# Substitutions in a nanobody against a VOC family protein

The target was a VOC family protein from an Acidimicrobiia bacterium.

Target sequence: MPRPMHFEIPVDDANRAAAFYQQAFGWEIQQWEGAPYWLVTSGPDEEPGINGALGPRGENFMAPMFVIAVDDIEAAMKTAERAGAKIVVDKSPIPGVGWSAYFTDTEGNQMGLFQDDTSVTMD

Starting nanobody, numbered sequentially along the chain: QVQLVESGGALVQPGGSLRLSCAASGFSVRFSPMRWYRQAPGKEREWVAGMAPPRAGPSYEDSVKGRFTISRDDARNTVYLQMNSLKPEDTAVYYCNVVKLDNYWGQGTQVTVSS

All structures and effects on binding described here were computed, not measured in a laboratory.

## The first half of CDR2

The first step put phenylalanine in place of the nanobody's Gly50, and predicted binding went down sharply. Glycine had only grazed the target's Trp32, perhaps leaving no room for a ring. The variant could not be placed reliably, and the starting design remained the incumbent, the design to beat.

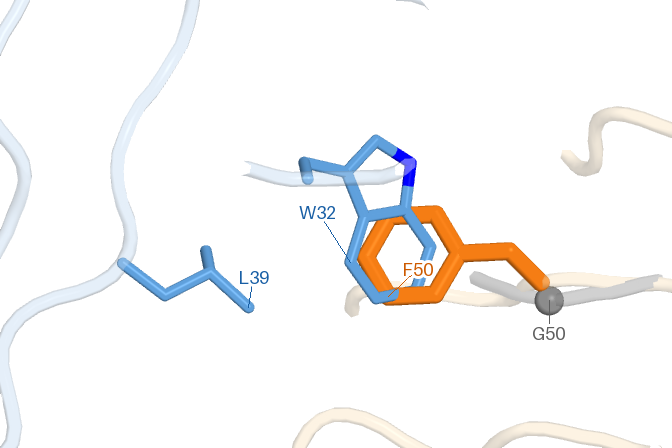
Phenylalanine (orange) in place of Gly50 (gray), overlaid on the earlier pose beside target Trp32 and Leu39 (blue). These views use one predicted model apiece and draw its polar contacts as dashes; the discussion ignores those that don't recur across predictions.

Tyrosine in place of Ala52 reduced modelled binding relative to the incumbent. Alanine's methyl group had rested against target Trp32 and Leu39. No dependable pose emerged, which suggested that this hydrophobic spot was too tight for tyrosine.

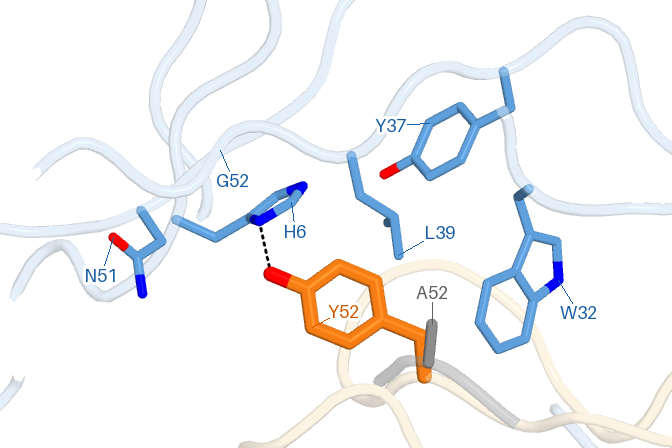
Tyrosine in place of Ala52, near target Trp32, Tyr37 and Leu39.

With asparagine in place of Ala52, predicted affinity sank far below the incumbent's. The pose was again uncertain. Since asparagine is smaller than tyrosine, bulk seemed an incomplete explanation: burying a polar amide against target Trp32 and Leu39 may have cost more.

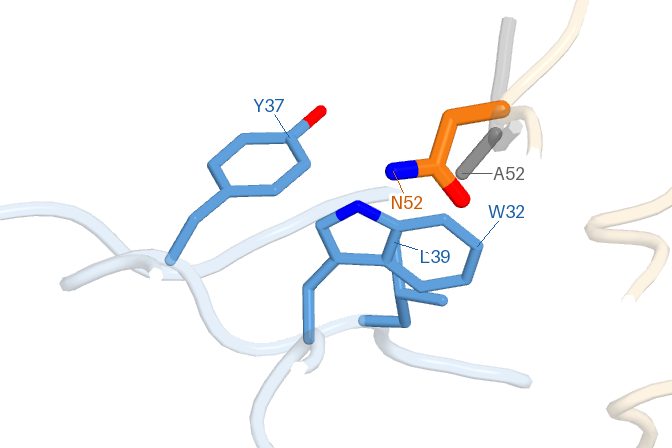
Asparagine in place of Ala52, overlaid on the earlier pose beside target Trp32, Tyr37 and Leu39.

## The tip of CDR3

With glutamate in place of Leu101, computed binding went down. Leucine had covered target Thr41, Gly43 and Pro44, which offer a carboxylate no countercharge. That mismatch was a plausible cause, though the variant's own contacts were unresolved.

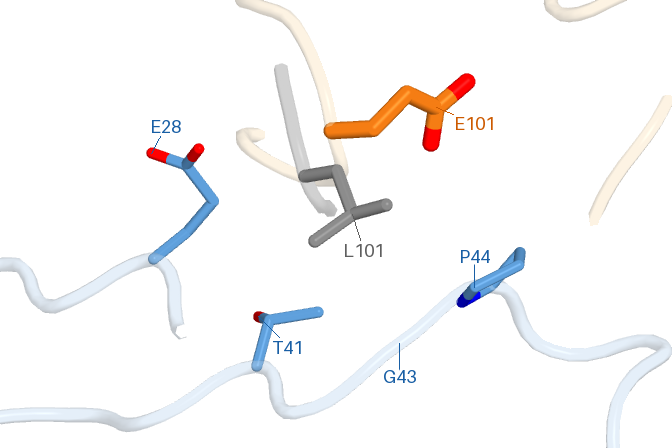
Glutamate in place of Leu101, near target Glu28, Thr41, Gly43 and Pro44.

## The CDR2 turn

Arginine in place of Pro54 weakened predicted binding. Proline had nestled against target Met5, His6 and Phe114, a largely nonpolar surface probably ill suited to a long, charged side chain. The variant found no convincing pose.

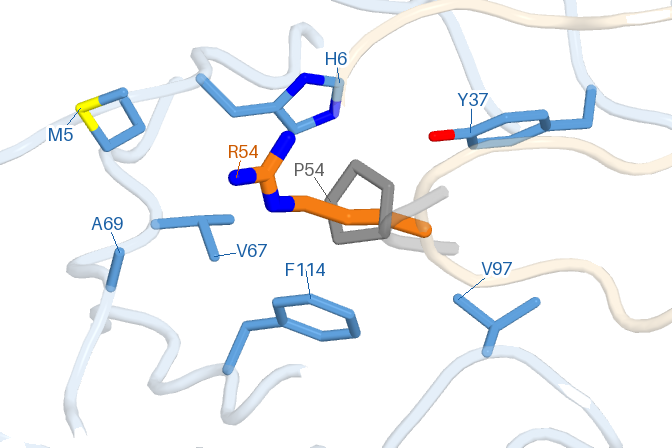
Arginine in place of Pro54, near target Met5, His6 and Phe114.

With arginine in place of Pro53, expected affinity fell far below the incumbent's. Proline had leaned on target Val97, whereas arginine could not be located with confidence. Charge beside a hydrophobic surface, or a looser turn, might have been responsible.

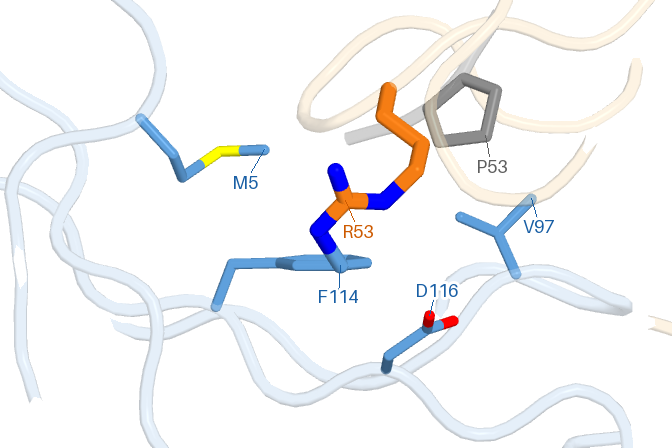
Arginine in place of Pro53, near target Val97, Phe114 and Asp116.

With alanine in place of Gly57, modelled binding dropped. Glycine had merely brushed target Ile94, Pro95 and Val97, and the new pose was unreliable, so contacts explained little. The turn may need backbone angles that glycine adopts most easily.

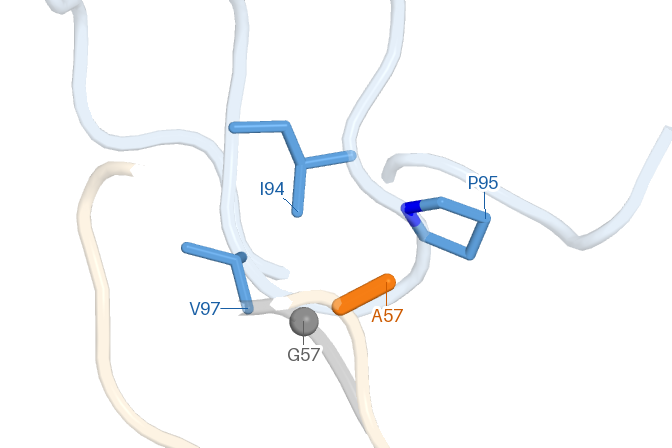
Alanine in place of Gly57, near target Ile94, Pro95 and Val97.

## Contacts across the three loops

Phenylalanine in place of Leu101 improved predicted binding and gave a new incumbent. The ring kept leucine's contacts with target Thr41, Gly43 and Pro44 and also reached Glu28 and Ser42, so a broad, flat side chain apparently covered this stretch better. Elsewhere, binder Pro33 met target Trp32, while binder Asn103 lost its hydrogen bond to target Gln30.

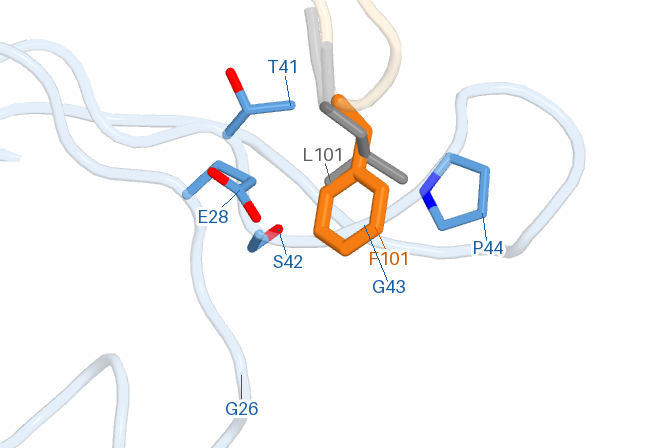
Phenylalanine in place of Leu101, near target Glu28 and Thr41 through Pro44.

The next step put methionine in place of Phe31, isoleucine in place of Arg35 and aspartate in place of Pro53, and computed affinity sank far below the incumbent's. Phe31 had lain against target Met5, Phe114 and Asp116. Arg35 had hydrogen-bonded to target Gln30 and touched Trp32, while Pro53 had skimmed target Val97 and Phe114. No trustworthy pose remained, and no single substitution could be blamed.

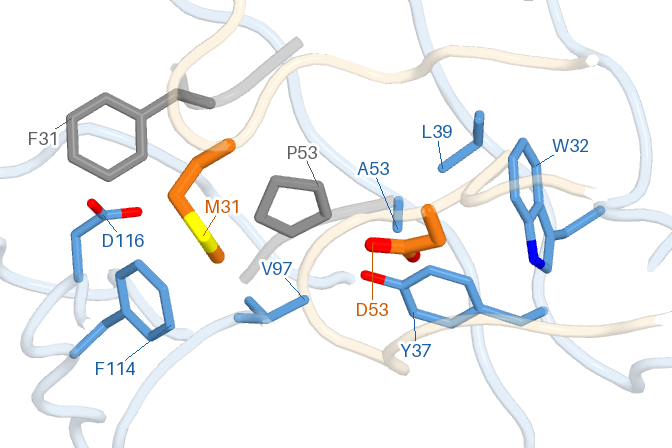
Methionine in place of Phe31 and aspartate in place of Pro53, overlaid on the earlier pose near target Val97, Phe114 and Asp116.

With isoleucine in place of Pro58, predicted binding went up, and the substitution was kept. In the incumbent, proline had made only glancing contact with target Pro95 and Val97. Isoleucine settled onto target Gly96 and Val97, probably giving a closer hydrophobic fit. Nearby, binder Pro53 and Ala56 gained contacts with target Phe114 and Tyr37, respectively, and binder Ser59 hydrogen-bonded to target Trp32, although binder Ala52 left target Leu39.

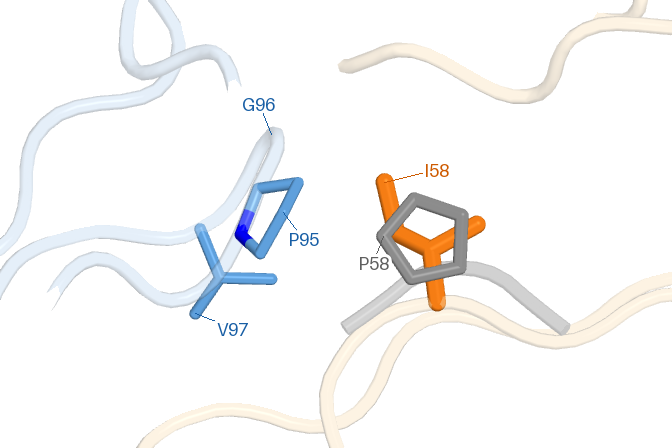
Isoleucine in place of Pro58, near target Pro95, Gly96 and Val97.

Leucine in place of Phe101 reduced modelled binding. The reversion gave up target Glu28 and Ser42, supporting the idea that the ring's wider coverage mattered. Binder Lys100 gained a backbone hydrogen bond to target Thr41, but binder Pro33 and Val99 lost their respective contacts with target Trp32 and Leu39.

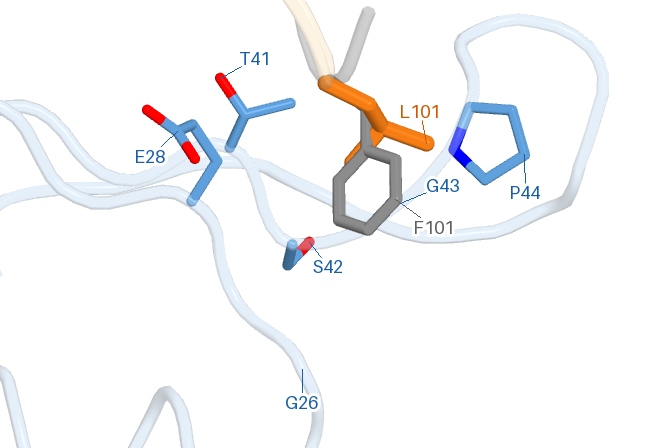
Leucine in place of Phe101, near target Glu28 and Thr41 through Pro44.

With phenylalanine in place of Pro53, proline in place of Ile58 and arginine in place of Phe101, expected affinity fell far below the incumbent's. The old residues had engaged, in order, target Phe114, the Gly96–Val97 pair and the patch around Thr41. The variant had no reliable pose. Undoing two earlier gains probably contributed, and the effect of Phe53 itself stayed unknown.

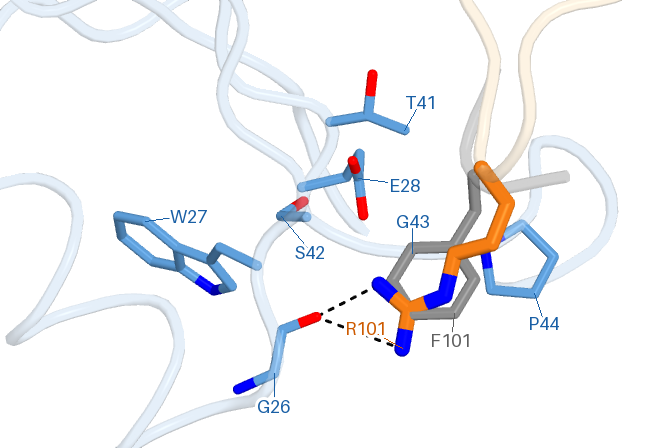
Arginine in place of Phe101, near target Trp27, Glu28 and Thr41 through Pro44.

## CDR1 and the length of CDR2

With threonine in place of Arg30, computed binding went down steeply. Arginine had formed a salt bridge with target Asp116, which the short, neutral threonine scarcely reached. That charge pair therefore looked like an important anchor.

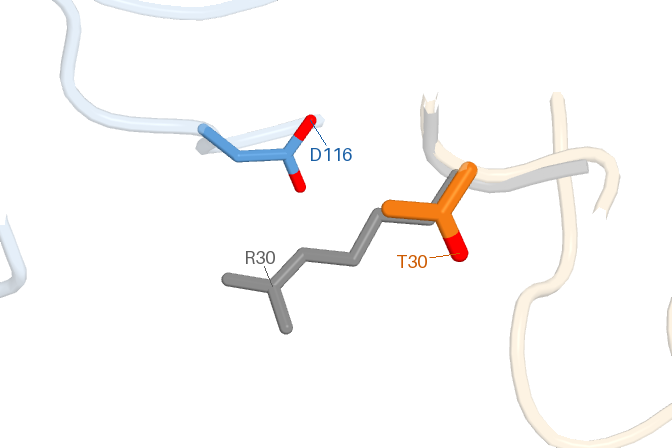
Threonine in place of Arg30, beside target Asp116.

Glutamine in place of Gly50 greatly reduced predicted binding. Where glycine had hardly touched target Trp32, glutamine pressed against Trp32 and Glu33 and hydrogen-bonded to the latter's backbone. However, binder Arg35 and Ser59 lost their hold on target Trp32, and binder Val99 left target Leu39. The new contacts seemed to displace more useful ones.

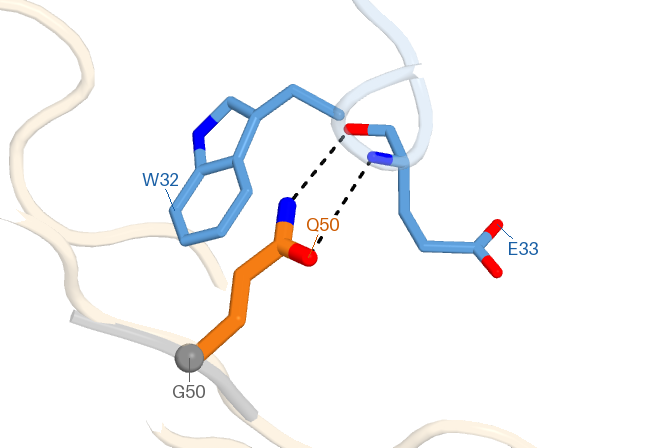
Glutamine in place of Gly50, beside target Trp32 and Glu33.

With leucine in place of Pro54, modelled affinity rose above the incumbent's, and this variant took over. Leucine retained target His6, Val67 and Phe114 but lost Met5, so its own contacts did not explain the gain. It may have relaxed the turn while staying hydrophobic, unlike arginine earlier. Binder Ala56 gained a backbone hydrogen bond to target Trp32 as Ser59 lost its bond there, and binder Arg55 traded close packing against target Glu8 for Phe61.

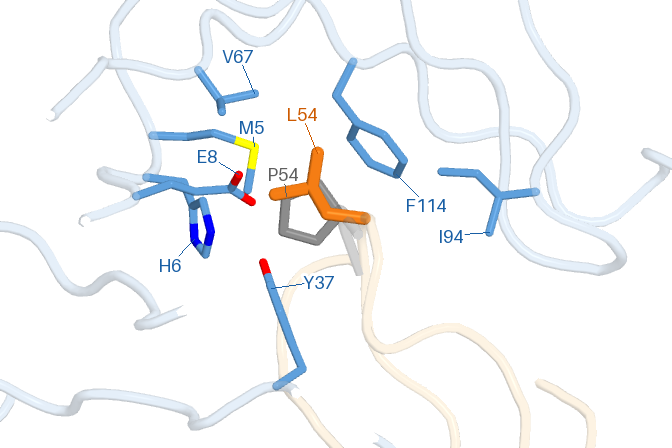
Leucine in place of Pro54, near target His6, Val67 and Phe114.

With tyrosine in place of Pro53, threonine in place of Ser59 and proline in place of Asp102, predicted binding went up, and all three were carried forward. Tyr53 extended proline's contact with target Phe114 to Met5 and His6. Thr59 preserved serine's hydrogen bond to the backbone of target Glu33 and added contact with Gly34. Position 102, in CDR3, had no lasting target contact before or after, though neighboring Asn103 regained its hydrogen bond to target Gln30. The credit belonged to the combination.

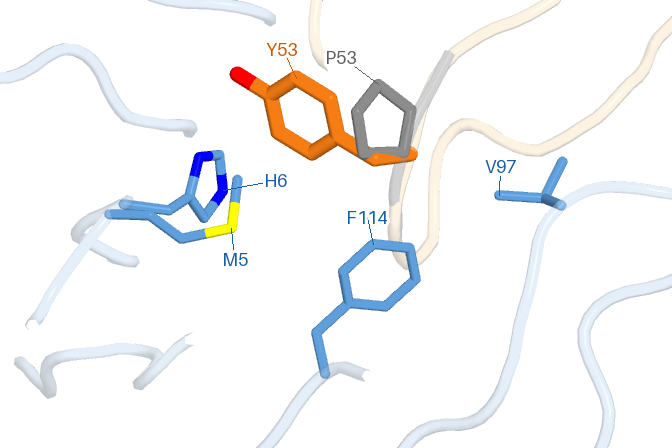
Tyrosine in place of Pro53, near target Met5, His6 and Phe114.

## The aromatic contacts and their neighbors

Tyrosine in place of Phe101 did essentially nothing to computed binding, so phenylalanine stayed. Both rings covered target Trp27, Glu28 and Thr41 through Pro44. Tyrosine added a hydrogen bond to the backbone of target Gly26, which perhaps only repaid the cost of taking its hydroxyl out of water.

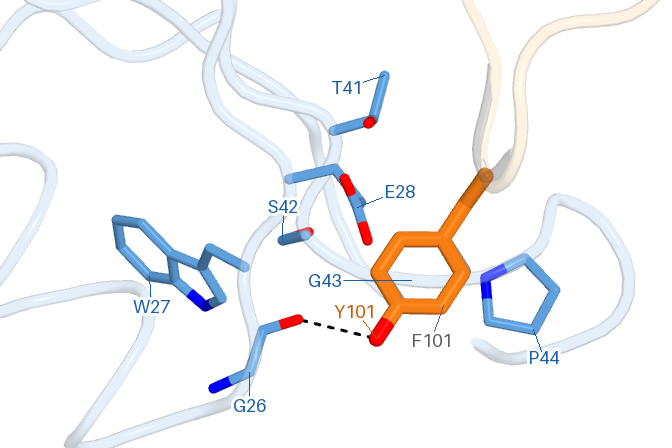
Tyrosine in place of Phe101, near target Gly26, Trp27, Glu28 and Pro44.

With alanine in place of Gly50, arginine in place of Tyr53 and isoleucine in place of Arg55, predicted affinity sank far below the incumbent's. Ala50 met target Trp32 more fully. Arg53 formed a salt bridge with target Asp116 but abandoned Met5 and His6, while Ile55 kept target Tyr37 but lost Phe61 and the salt bridge to Glu8. Binder Phe31 also slipped off target Phe114 and Asp116. The losses apparently outweighed the gains, though no substitution was isolated.

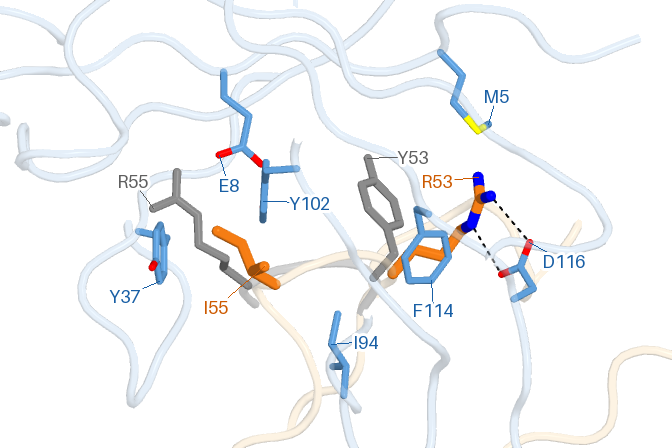
Isoleucine in place of Arg55 and arginine in place of Tyr53, near target Glu8, Tyr37, Phe114 and Asp116.

With tryptophan in place of Phe31, modelled binding stayed about level, and the incumbent stood. Either ring lay against target Met5, Phe114 and Asp116, so the extra bulk seemed tolerated but found no new partner.

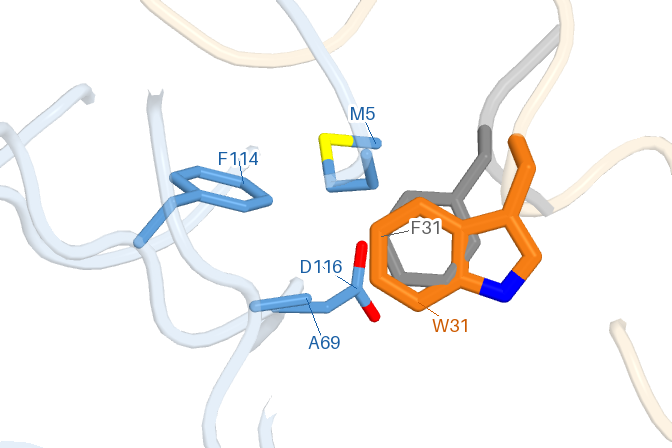
Tryptophan in place of Phe31, near target Met5, Phe114 and Asp116.

## The whole interface

The best design carried Tyr53, Leu54, Ile58, Thr59, Phe101 and Pro102. It had a confidently modelled interface and was predicted to bind far better than the starting nanobody.

Its sequence: QVQLVESGGALVQPGGSLRLSCAASGFSVRFSPMRWYRQAPGKEREWVAGMAYLRAGITYEDSVKGRFTISRDDARNTVYLQMNSLKPEDTAVYYCNVVKFPNYWGQGTQVTVSS

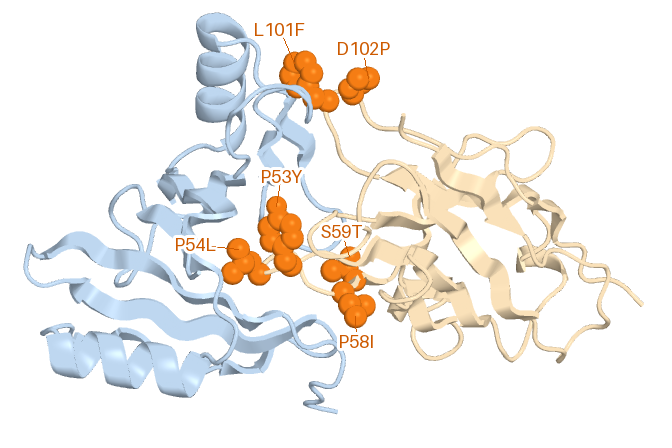
The final complex, with the target pale blue, the binder pale orange and side chains changed from the start as orange spheres.

The predictions favored hydrophobic cover for the target's Met5, His6 and Phe114 surface: an aromatic ring at binder position 31, leucine at 54 and, within a combination, tyrosine at 53. They also favored isoleucine at 58 against target Gly96 and Val97, and phenylalanine or tyrosine at 101 across target Glu28 and Thr41 through Pro44.

Among the charge pairs, binder Arg30 with target Asp116 had the clearest support. Binder Arg35, Arg55 and Lys100 paired with target Glu33, Glu8 and Asp45, respectively, but were never changed alone.

The predictions preferred binder Gly50 and Ala52 to stay small beside target Trp32, and Gly57 to stay glycine. They disfavored arginine at 53 or 54, glutamate at 101, and added contacts that came with crowding around target Trp32.